# Side-chain requirements of a nanobody against a Sphingomonas phage tail assembly protein

The starting design is a 120-residue nanobody (VHH) that rests against a mostly helical surface of a phage tail assembly protein from Sphingomonas. All structures and effects on binding described here are inferred by computation, and none has been observed experimentally.

Target sequence, possibly a single domain: MADQNDSTATTARLFSDFTLDAPIRIGDKIVQEAGTKIQVRRPSAGELRGIDISAVISRCDYAQIEKLAPRLTNPVLHKEYVAAMDPADFVQLGGEIVDFLLPKAVKQAASQSA

Starting nanobody: QVQLVETGGGLVQAGGSLRLSCAASGNTFSVVAIGWFRQAPGKQRELVAAINSVGSTYYADSVKGRFTISRDNTKGSVYLQMNSLKPEDTAVYYCAALTLRDGEFSFAYWGRGTQVTVSS

Predicted starting complex, target first:
């Protein structure tokens, strides 16, 4: 173990993942298979450009998640894939993104109120 | 104009449980999340837990595994289930609404608070 600030633990906080329960279909074609593990990266400030962060954090706003998913996912979930994916998988995707953002928002606001 | 009303506080022995409720009313469209805070005498208020409208949560380290925040969207209510209570949990508990105003997140609306007392 090379450093006391374990970069593996820091990297785990920079990434999360979930597994698709259903295939994503565009027309007749499956573009992502069920069982695919989708890695989700913590957004940088630049990746939040043009995003209504309040809508993301408050309600996993669909239009905002559509914009963020191609920026943050590997394999890439293109905008059209988000539009076609199973609703339960969408909730999982949105939850992973919000989990990166909600703690900072509430902690910053709490420190200003305390 | 958001009104928040806490209920469910009281006296409980250490190891016991309480469930707090926060009823939100008024113009809640701008509310990003509901948080629970607590303040013990002589101490600063601290954030305990928060939840957004789709069930994503945050917990302070001091309560993880013991407290569970939840919501009932049909009633517009947020709950804090407090298990394995310790005397250190004694405080006035407040619910508060997180909003985004002028580019900053803030807890702009607060309830009156409900007292929780945990005796050993």

Numbering is sequential along each chain and follows no antibody scheme. The binder's CDR1 and CDR2 meet target residues 57 to 59, where binder Asn52 and Ser53 form hydrogen bonds to the backbone. Binder Phe105, in CDR3, lies against target Ile53, Ile57 and Ala105. Binder Phe37, Leu47, Ala50, Tyr58 and Phe107 cover the target's C-terminal helix between Pro103 and Ala110.

Each variant is compared with the parent sequence, the best design up to that point. All replacements are made in the binder.

## 1. Positions 32, 34, 53 and 56

The first variant changes valine 32 to alanine, isoleucine 34 to threonine, serine 53 to asparagine and serine 56 to phenylalanine. The calculation favors it, and it becomes the parent sequence.

In CDR2, where the serine only grazed the target, Phe56 packs against target Cys60, Gly95 and Val98. Glycine leaves room on a helix surface for a flat ring, so this added burial is a plausible, though not isolated, source of the gain. Binder Asn53 keeps the backbone pairing with target Ser58, Ala32 gives up target Ile57, and Thr34 makes no steady contact.

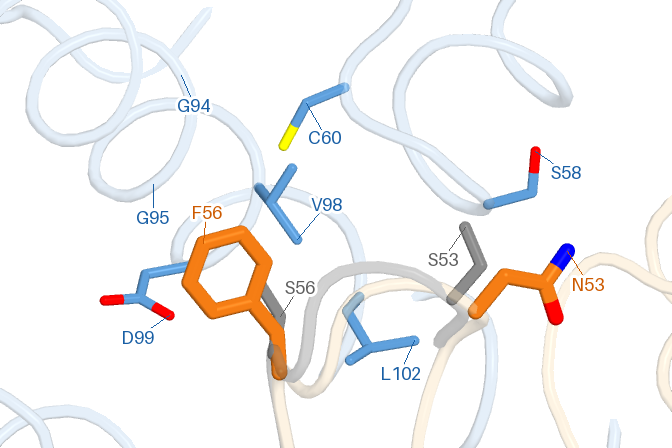
Serine 56 to phenylalanine and serine 53 to asparagine near target Ser58, Cys60, Gly95 and Val98, with old side chains gray, new ones orange and target residues blue. In every panel, a dashed line is a polar contact in that particular model; the text goes by what most predictions agree on, which may be fewer bonds.

## 2. Positions 32, 104, 105 and 107

Changing alanine 32 to phenylalanine, glutamate 104 to asparagine, phenylalanine 105 to tryptophan and phenylalanine 107 to leucine is strongly disfavored.

No reliable binding mode emerges. In the parent sequence, Glu104 hydrogen-bonds to target Gln112, Phe105 fits against target Ile53 and Ile57, and Phe107 covers target Val106, Ala109 and Ala110. Tryptophan may crowd the isoleucines, while leucine may cover too little of the helix.

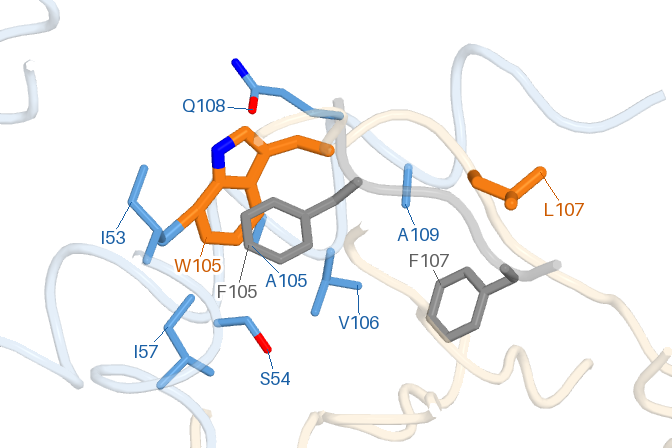
Phenylalanine 105 to tryptophan and phenylalanine 107 to leucine beside target Ile53, Ile57, Val106 and Ala109.

## 3. Positions 50, 56, 100 and 106

This variant combines alanine 50 to aspartate, phenylalanine 56 to tyrosine, leucine 100 to isoleucine and serine 106 to leucine. The calculation disfavors it heavily.

The complex cannot be modelled with confidence. Binder Ala50 previously lay against target Val106, and burying a carboxylate beside that nonpolar side chain would probably be costly.

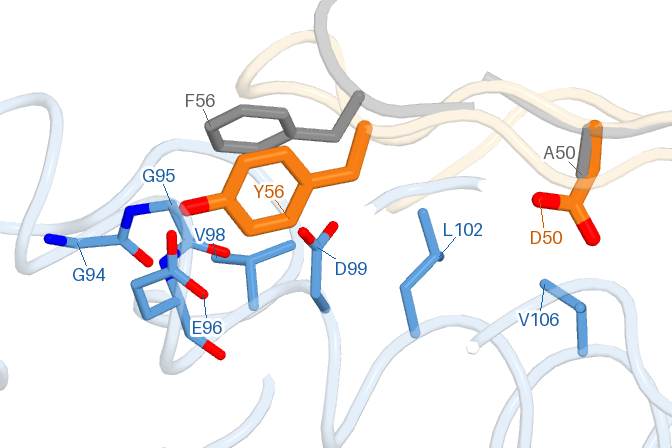
Phenylalanine 56 to tyrosine and alanine 50 to aspartate, overlaid on the parent's pose near target Gly95, Val98 and Val106.

## 4. Positions 31, 56, 100 and 104

Valine 31 to proline, phenylalanine 56 to tyrosine, leucine 100 to isoleucine and glutamate 104 to glutamine are together disfavored.

Binder Tyr56 gains hydrogen bonds to the backbone of target Val91 and Gly95 but no longer packs on Cys60, and Gln104 loses the hydrogen bond to target Gln112. Pro31 and Ile100 leave contacts unchanged. New hydrogen bonds evidently do not guarantee a better prediction. Since a pose survives with Tyr56 and Ile100, suspicion in variant 3 shifts toward Asp50 or Leu106.

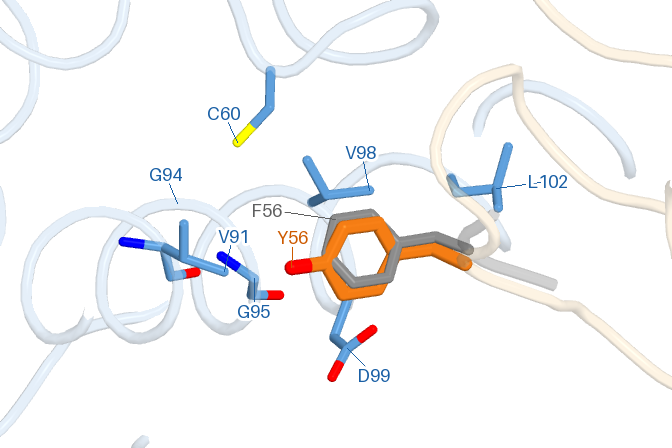
Phenylalanine 56 to tyrosine among target Cys60, Val91, Gly95 and Val98.

## 5. Positions 29, 54, 98 and 107

With phenylalanine 29 to tyrosine, valine 54 to isoleucine, leucine 98 to phenylalanine and phenylalanine 107 to histidine, the variant is strongly disfavored.

The smaller, more polar His107 leaves target Val106, Ala109 and Ala110, and binder Phe98 takes over that surface. Binder Ile54 adds contact with target Cys60, while Tyr29 stays outside the interface. The nanobody shifts, and its Asn53 loses the backbone pairing with target Ser58, which may outweigh the new packing.

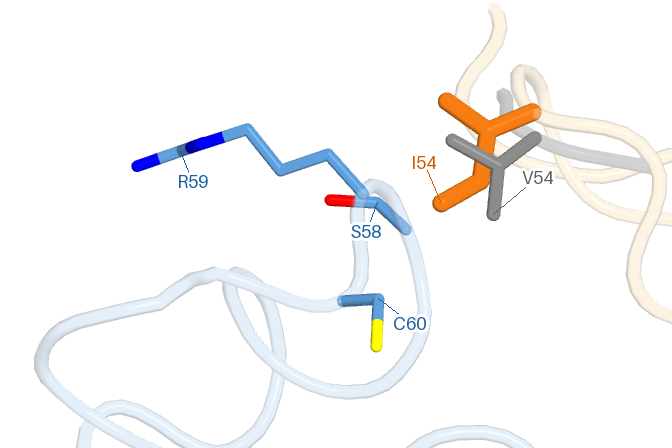
Valine 54 to isoleucine beside target Ser58, Arg59 and Cys60.

## 6. Positions 32, 57, 106 and 107

Here the replacements are alanine 32 to aspartate, threonine 57 to alanine, serine 106 to valine and phenylalanine 107 to tryptophan. The calculation favors the set, and all four are carried forward.

Binder Asp32 adds a hydrogen bond to target Ser54, whose hydroxyl suits a carboxylate partner. Trp107 preserves the packing on target Val106, Ala109 and Ala110 and also hydrogen-bonds to the Val106 backbone, which a phenyl ring cannot do. Binder Ala57 and Val106 remain marginal. The new bonds plausibly outweigh the loss of the bond between binder Glu104 and target Gln112.

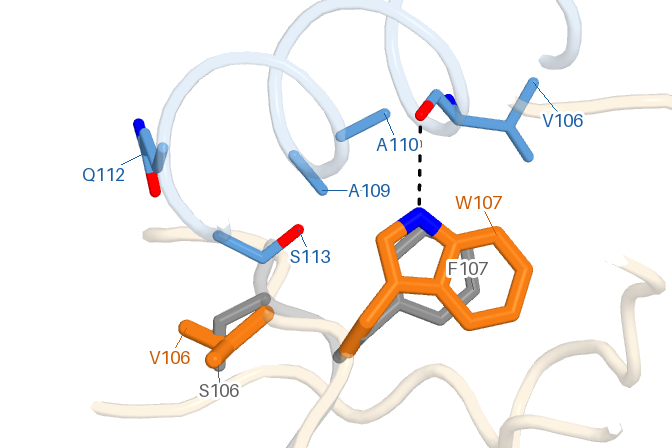
Phenylalanine 107 to tryptophan and serine 106 to valine along target Val106, Ala109, Ala110 and Gln112.

## 7. Positions 56, 98, 104 and 105

A variant carrying phenylalanine 56 to leucine, leucine 98 to arginine, glutamate 104 to proline and phenylalanine 105 to tryptophan is disfavored by a wide margin.

Its placement is uncertain. Both well-packed phenylalanines are altered, binder Arg98 puts a charge where leucine skirted target Val106 and Ala109, and proline restricts the CDR3 backbone. Any of these could be responsible.

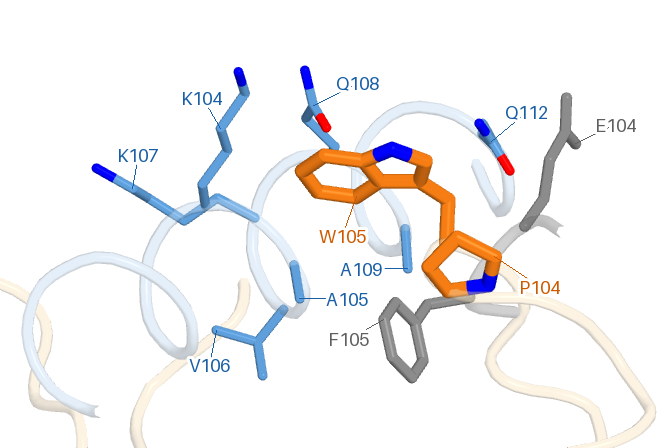
Phenylalanine 105 to tryptophan and glutamate 104 to proline, overlaid on the parent's pose near target Ala105, Gln108, Ala109 and Gln112.

## 8. Positions 29, 30, 99 and 100

Phenylalanine 29 to serine, serine 30 to aspartate, threonine 99 to isoleucine and leucine 100 to methionine are favored as a group, giving a new parent sequence.

Binder Met100 rests on target Ser54 as the leucine did, and the other replaced residues make no steady contact before or after. Binder Asp32 now also packs against that serine. An indirect effect on loop shape is possible, but the contacts explain little of the gain.

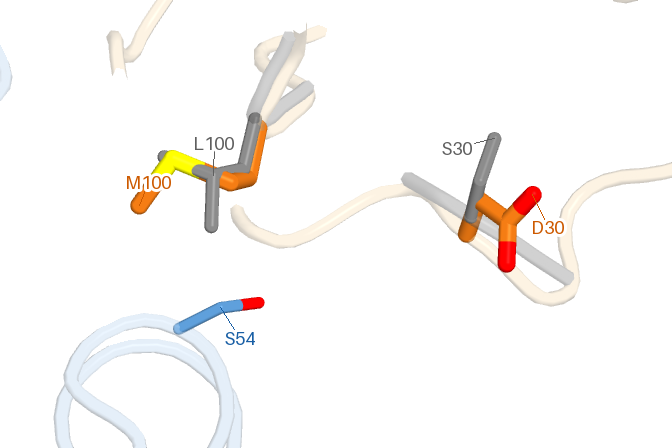
Leucine 100 to methionine and serine 30 to aspartate, shown with target Ser54.

## 9. Positions 53, 54, 58 and 107

The calculation strongly disfavors the combination of asparagine 53 to aspartate, valine 54 to glycine, tyrosine 58 to isoleucine and tryptophan 107 to leucine.

No dependable pose is found. The variant removes the valine that touched target Arg59, the ring that spanned target Pro103, Val106 and Lys107, and the indole that bonded to the target backbone. Aliphatic side chains probably cannot reproduce the broad coverage of these rings.

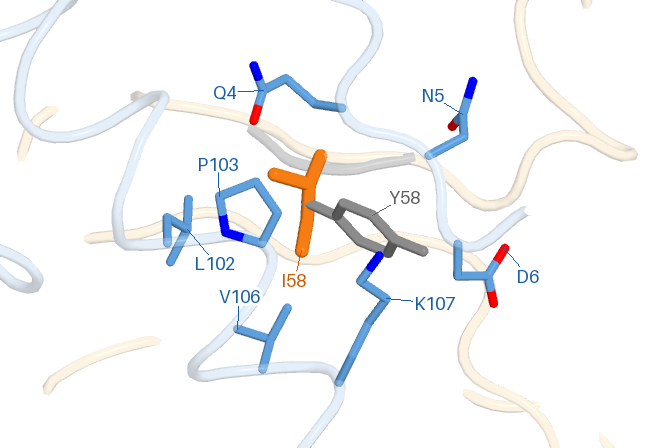
Tyrosine 58 to isoleucine, overlaid on the parent's pose near target Pro103, Val106 and Lys107.

## 10. Positions 32, 54, 105 and 107

Aspartate 32 to isoleucine, valine 54 to tyrosine, phenylalanine 105 to tyrosine and tryptophan 107 to valine yield a heavily disfavored variant.

The binding mode is unresolved. Binder Ile32 and Val107 lack the groups that hydrogen-bonded to target Ser54 and Val106, and Tyr105 may bring a hydroxyl into the nonpolar site at target Ile53 and Ile57.

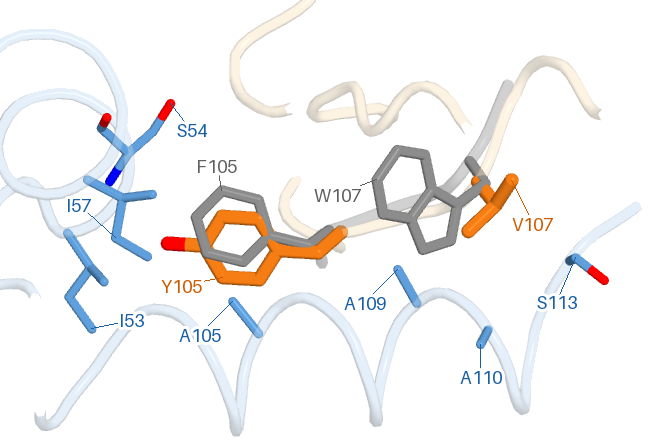
Phenylalanine 105 to tyrosine and tryptophan 107 to valine near target Ile53, Ile57, Ala109 and Ala110.

## 11. Positions 32, 53, 56 and 57

The next variant changes aspartate 32 to valine, asparagine 53 to serine, phenylalanine 56 to threonine and alanine 57 to threonine, and is disfavored.

Binder Val32 regains target Ile57 but forfeits the hydrogen bond to Ser54. Thr56 touches target Val98 and Leu102 without reaching Cys60 or Gly95, and Thr57 stays peripheral. Ser53 recovers its additional bond to the backbone of target Ser58, apparently too little to offset these losses.

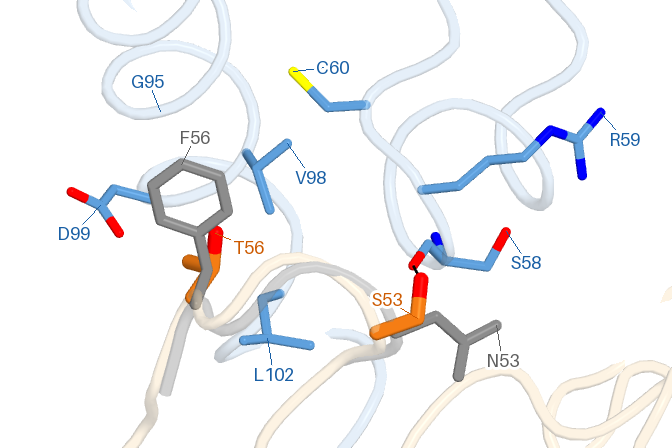
Phenylalanine 56 to threonine and asparagine 53 to serine near target Ser58, Cys60, Val98 and Leu102.

## 12. Positions 53, 58, 59 and 104

For asparagine 53 to methionine, tyrosine 58 to phenylalanine, tyrosine 59 to arginine and glutamate 104 to aspartate, the calculation is essentially indifferent. The parent sequence is retained.

Binder Phe58 covers target Pro103, Val106 and Lys107 just as tyrosine did, suggesting that the ring matters more than the hydroxyl. Met53 keeps the pairing with target Ser58, which uses only backbone atoms. Binder Arg59 and Asp104 have no steady target partner.

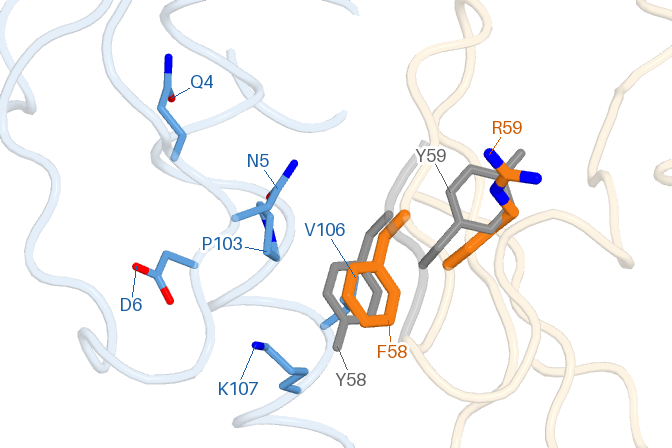
Tyrosine 58 to phenylalanine and tyrosine 59 to arginine near target Pro103, Val106 and Lys107.

## 13. Positions 32, 53, 57 and 58

Together, aspartate 32 to glycine, asparagine 53 to glutamine, alanine 57 to isoleucine and tyrosine 58 to glutamine are strongly disfavored.

The nanobody has no trustworthy placement. Glycine offers no side chain to target Ser54, and flexible, polar glutamine seems a poor substitute for the ring on target Pro103 and Val106.

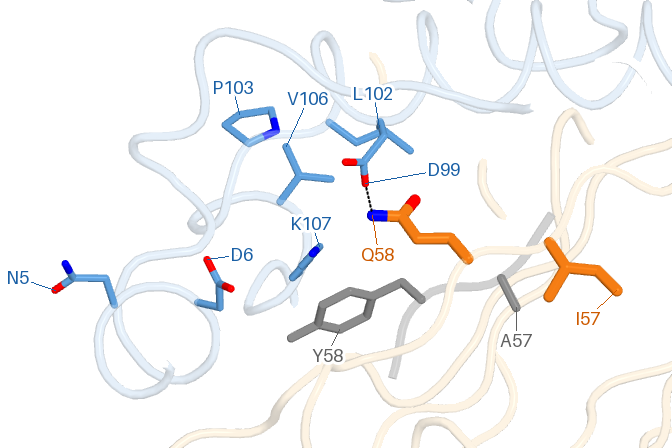
Tyrosine 58 to glutamine and alanine 57 to isoleucine near target Leu102, Pro103, Val106 and Lys107.

## 14. Positions 32, 53, 58 and 105

This variant introduces aspartate 32 to serine, asparagine 53 to isoleucine, tyrosine 58 to serine and phenylalanine 105 to aspartate. The calculation weighs heavily against it.

The model again fails to settle on a convincing complex. Small polar side chains replace the rings at binder positions 58 and 105, and a charge facing target Ile53 and Ile57 is likely to be especially costly.

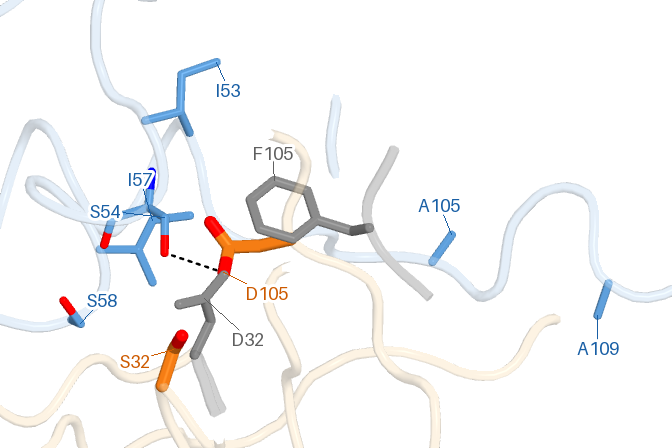
Phenylalanine 105 to aspartate and aspartate 32 to serine near target Ile53, Ser54, Ile57 and Ser58.

## 15. Positions 53, 56, 100 and 107

Changing asparagine 53 to serine, phenylalanine 56 to threonine, methionine 100 to leucine and tryptophan 107 to phenylalanine is strongly disfavored.

Binder Thr56 retains only target Val98, and Phe107 keeps its packing but loses the bond to the backbone of target Val106. Ser53 behaves as in variant 11, and Leu100 still meets target Ser54. The deficit exceeds that of variant 11, which shares Ser53 and Thr56, hinting that Trp107 or Met100 contributes appreciably.

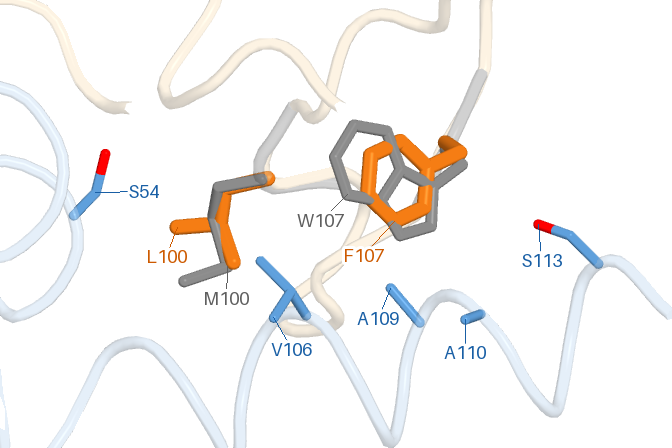
Tryptophan 107 to phenylalanine and methionine 100 to leucine near target Ser54, Val106, Ala109 and Ala110.

## 16. Positions 32, 52, 58 and 105

Aspartate 32 to glutamate, asparagine 52 to threonine, tyrosine 58 to proline and phenylalanine 105 to leucine leave the variant sharply disfavored.

Binder Glu32 still bonds to target Ser54, but Thr52 loses the hydrogen bond to the backbone of target Ile57. Pro58 moves to target Asp99 and Leu102, and Leu105 keeps the target isoleucines while exchanging Ser54 and Ala105 for Pro103. The whole nanobody shifts, suggesting that the original side chains help hold its register.

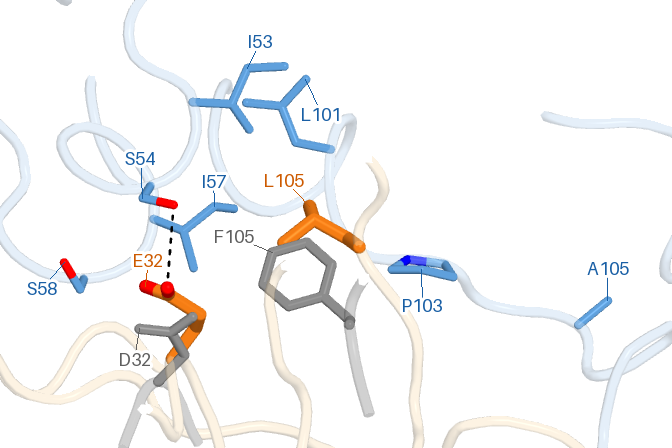
Phenylalanine 105 to leucine and aspartate 32 to glutamate near target Ile53, Ser54, Ile57 and Pro103.

## 17. Positions 53, 56, 57 and 58

Within CDR2, asparagine 53 to serine, phenylalanine 56 to valine, alanine 57 to tryptophan and tyrosine 58 to leucine are heavily disfavored by the calculation.

No reliable interface is predicted. The rings that covered target Gly95, Val98, Pro103 and Val106 are gone, and a tryptophan at binder position 57, which previously only brushed target Leu102, apparently cannot stand in for them.

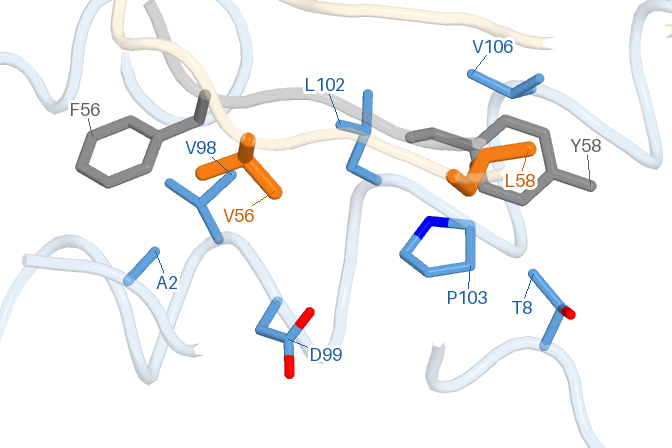
Tyrosine 58 to leucine and phenylalanine 56 to valine near target Val98, Leu102, Pro103 and Val106.

## 18. Positions 56, 58, 59 and 104

The calculation strongly disfavors phenylalanine 56 to threonine combined with tyrosine 58 to glutamine, tyrosine 59 to leucine and glutamate 104 to leucine.

Binder Gln58 holds target Pro103 but releases Val106 and Lys107, while Thr56 trades target Cys60 and Gly95 for Leu102. Neither new leucine makes steady contact, so the lost aromatic packing is the likeliest explanation.

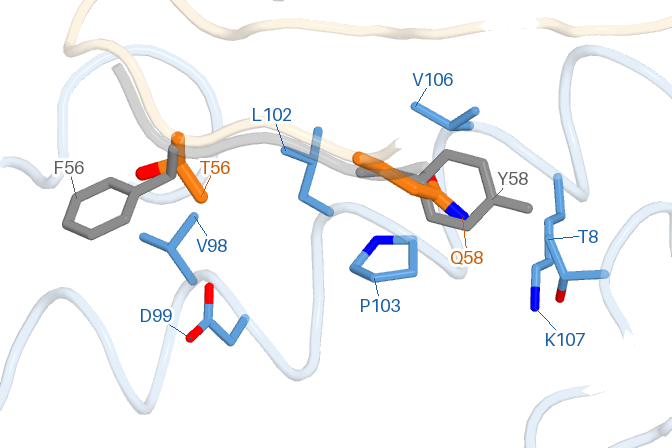
Tyrosine 58 to glutamine and phenylalanine 56 to threonine near target Val98, Leu102, Pro103 and Val106.

## The final design and what the target asks of a binder

Variant 8, which also carries the replacements of variants 1 and 6, is the best design overall. The calculation strongly favors it over the starting design and predicts its interface with confidence.

Final nanobody: QVQLVETGGGLVQAGGSLRLSCAASGNTSDVDATGWFRQAPGKQRELVAAINNVGFAYYADSVKGRFTISRDNTKGSVYLQMNSLKPEDTAVYYCAALIMRDGEFVWAYWGRGTQVTVSS

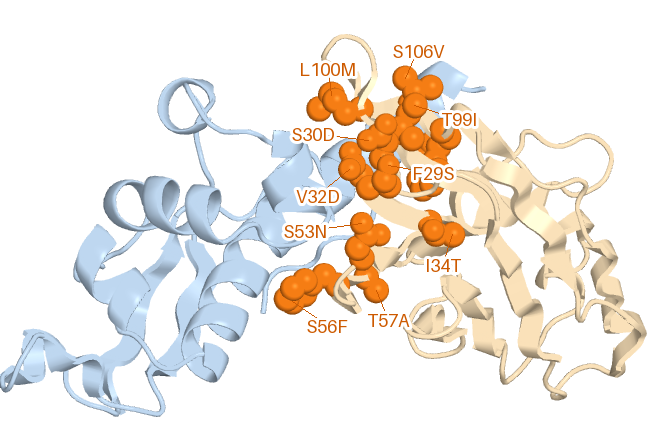
The final complex, with the target pale blue, the binder pale orange and side chains that differ from the start as orange spheres.

Because replacements always come in groups, the preferences at single positions are inferences. The predictions favor an interface built on binder aromatics: phenylalanine at 56 over target Cys60, Gly95 and Val98; tyrosine or phenylalanine at 58 across target Pro103, Val106 and Lys107; phenylalanine at 105 against target Ile53 and Ile57; and tryptophan at 107 along target Val106, Ala109 and Ala110, with a hydrogen bond to the backbone.

They also favor polar anchors, with binder Asp32 bonded to target Ser54, Asn52 to the backbone of target Ile57, and the backbone at binder position 53 paired with target Ser58. Nonpolar binder residues Phe37, Leu47, Ala50, Val54 and Met100 complete the surface, while positions 53, 59 and 104 appear to allow some variation.

The predictions argue against exchanging the key rings for aliphatic or polar side chains, enlarging binder Phe105, adding a hydroxyl to Phe56, or placing charge against the target's nonpolar patches.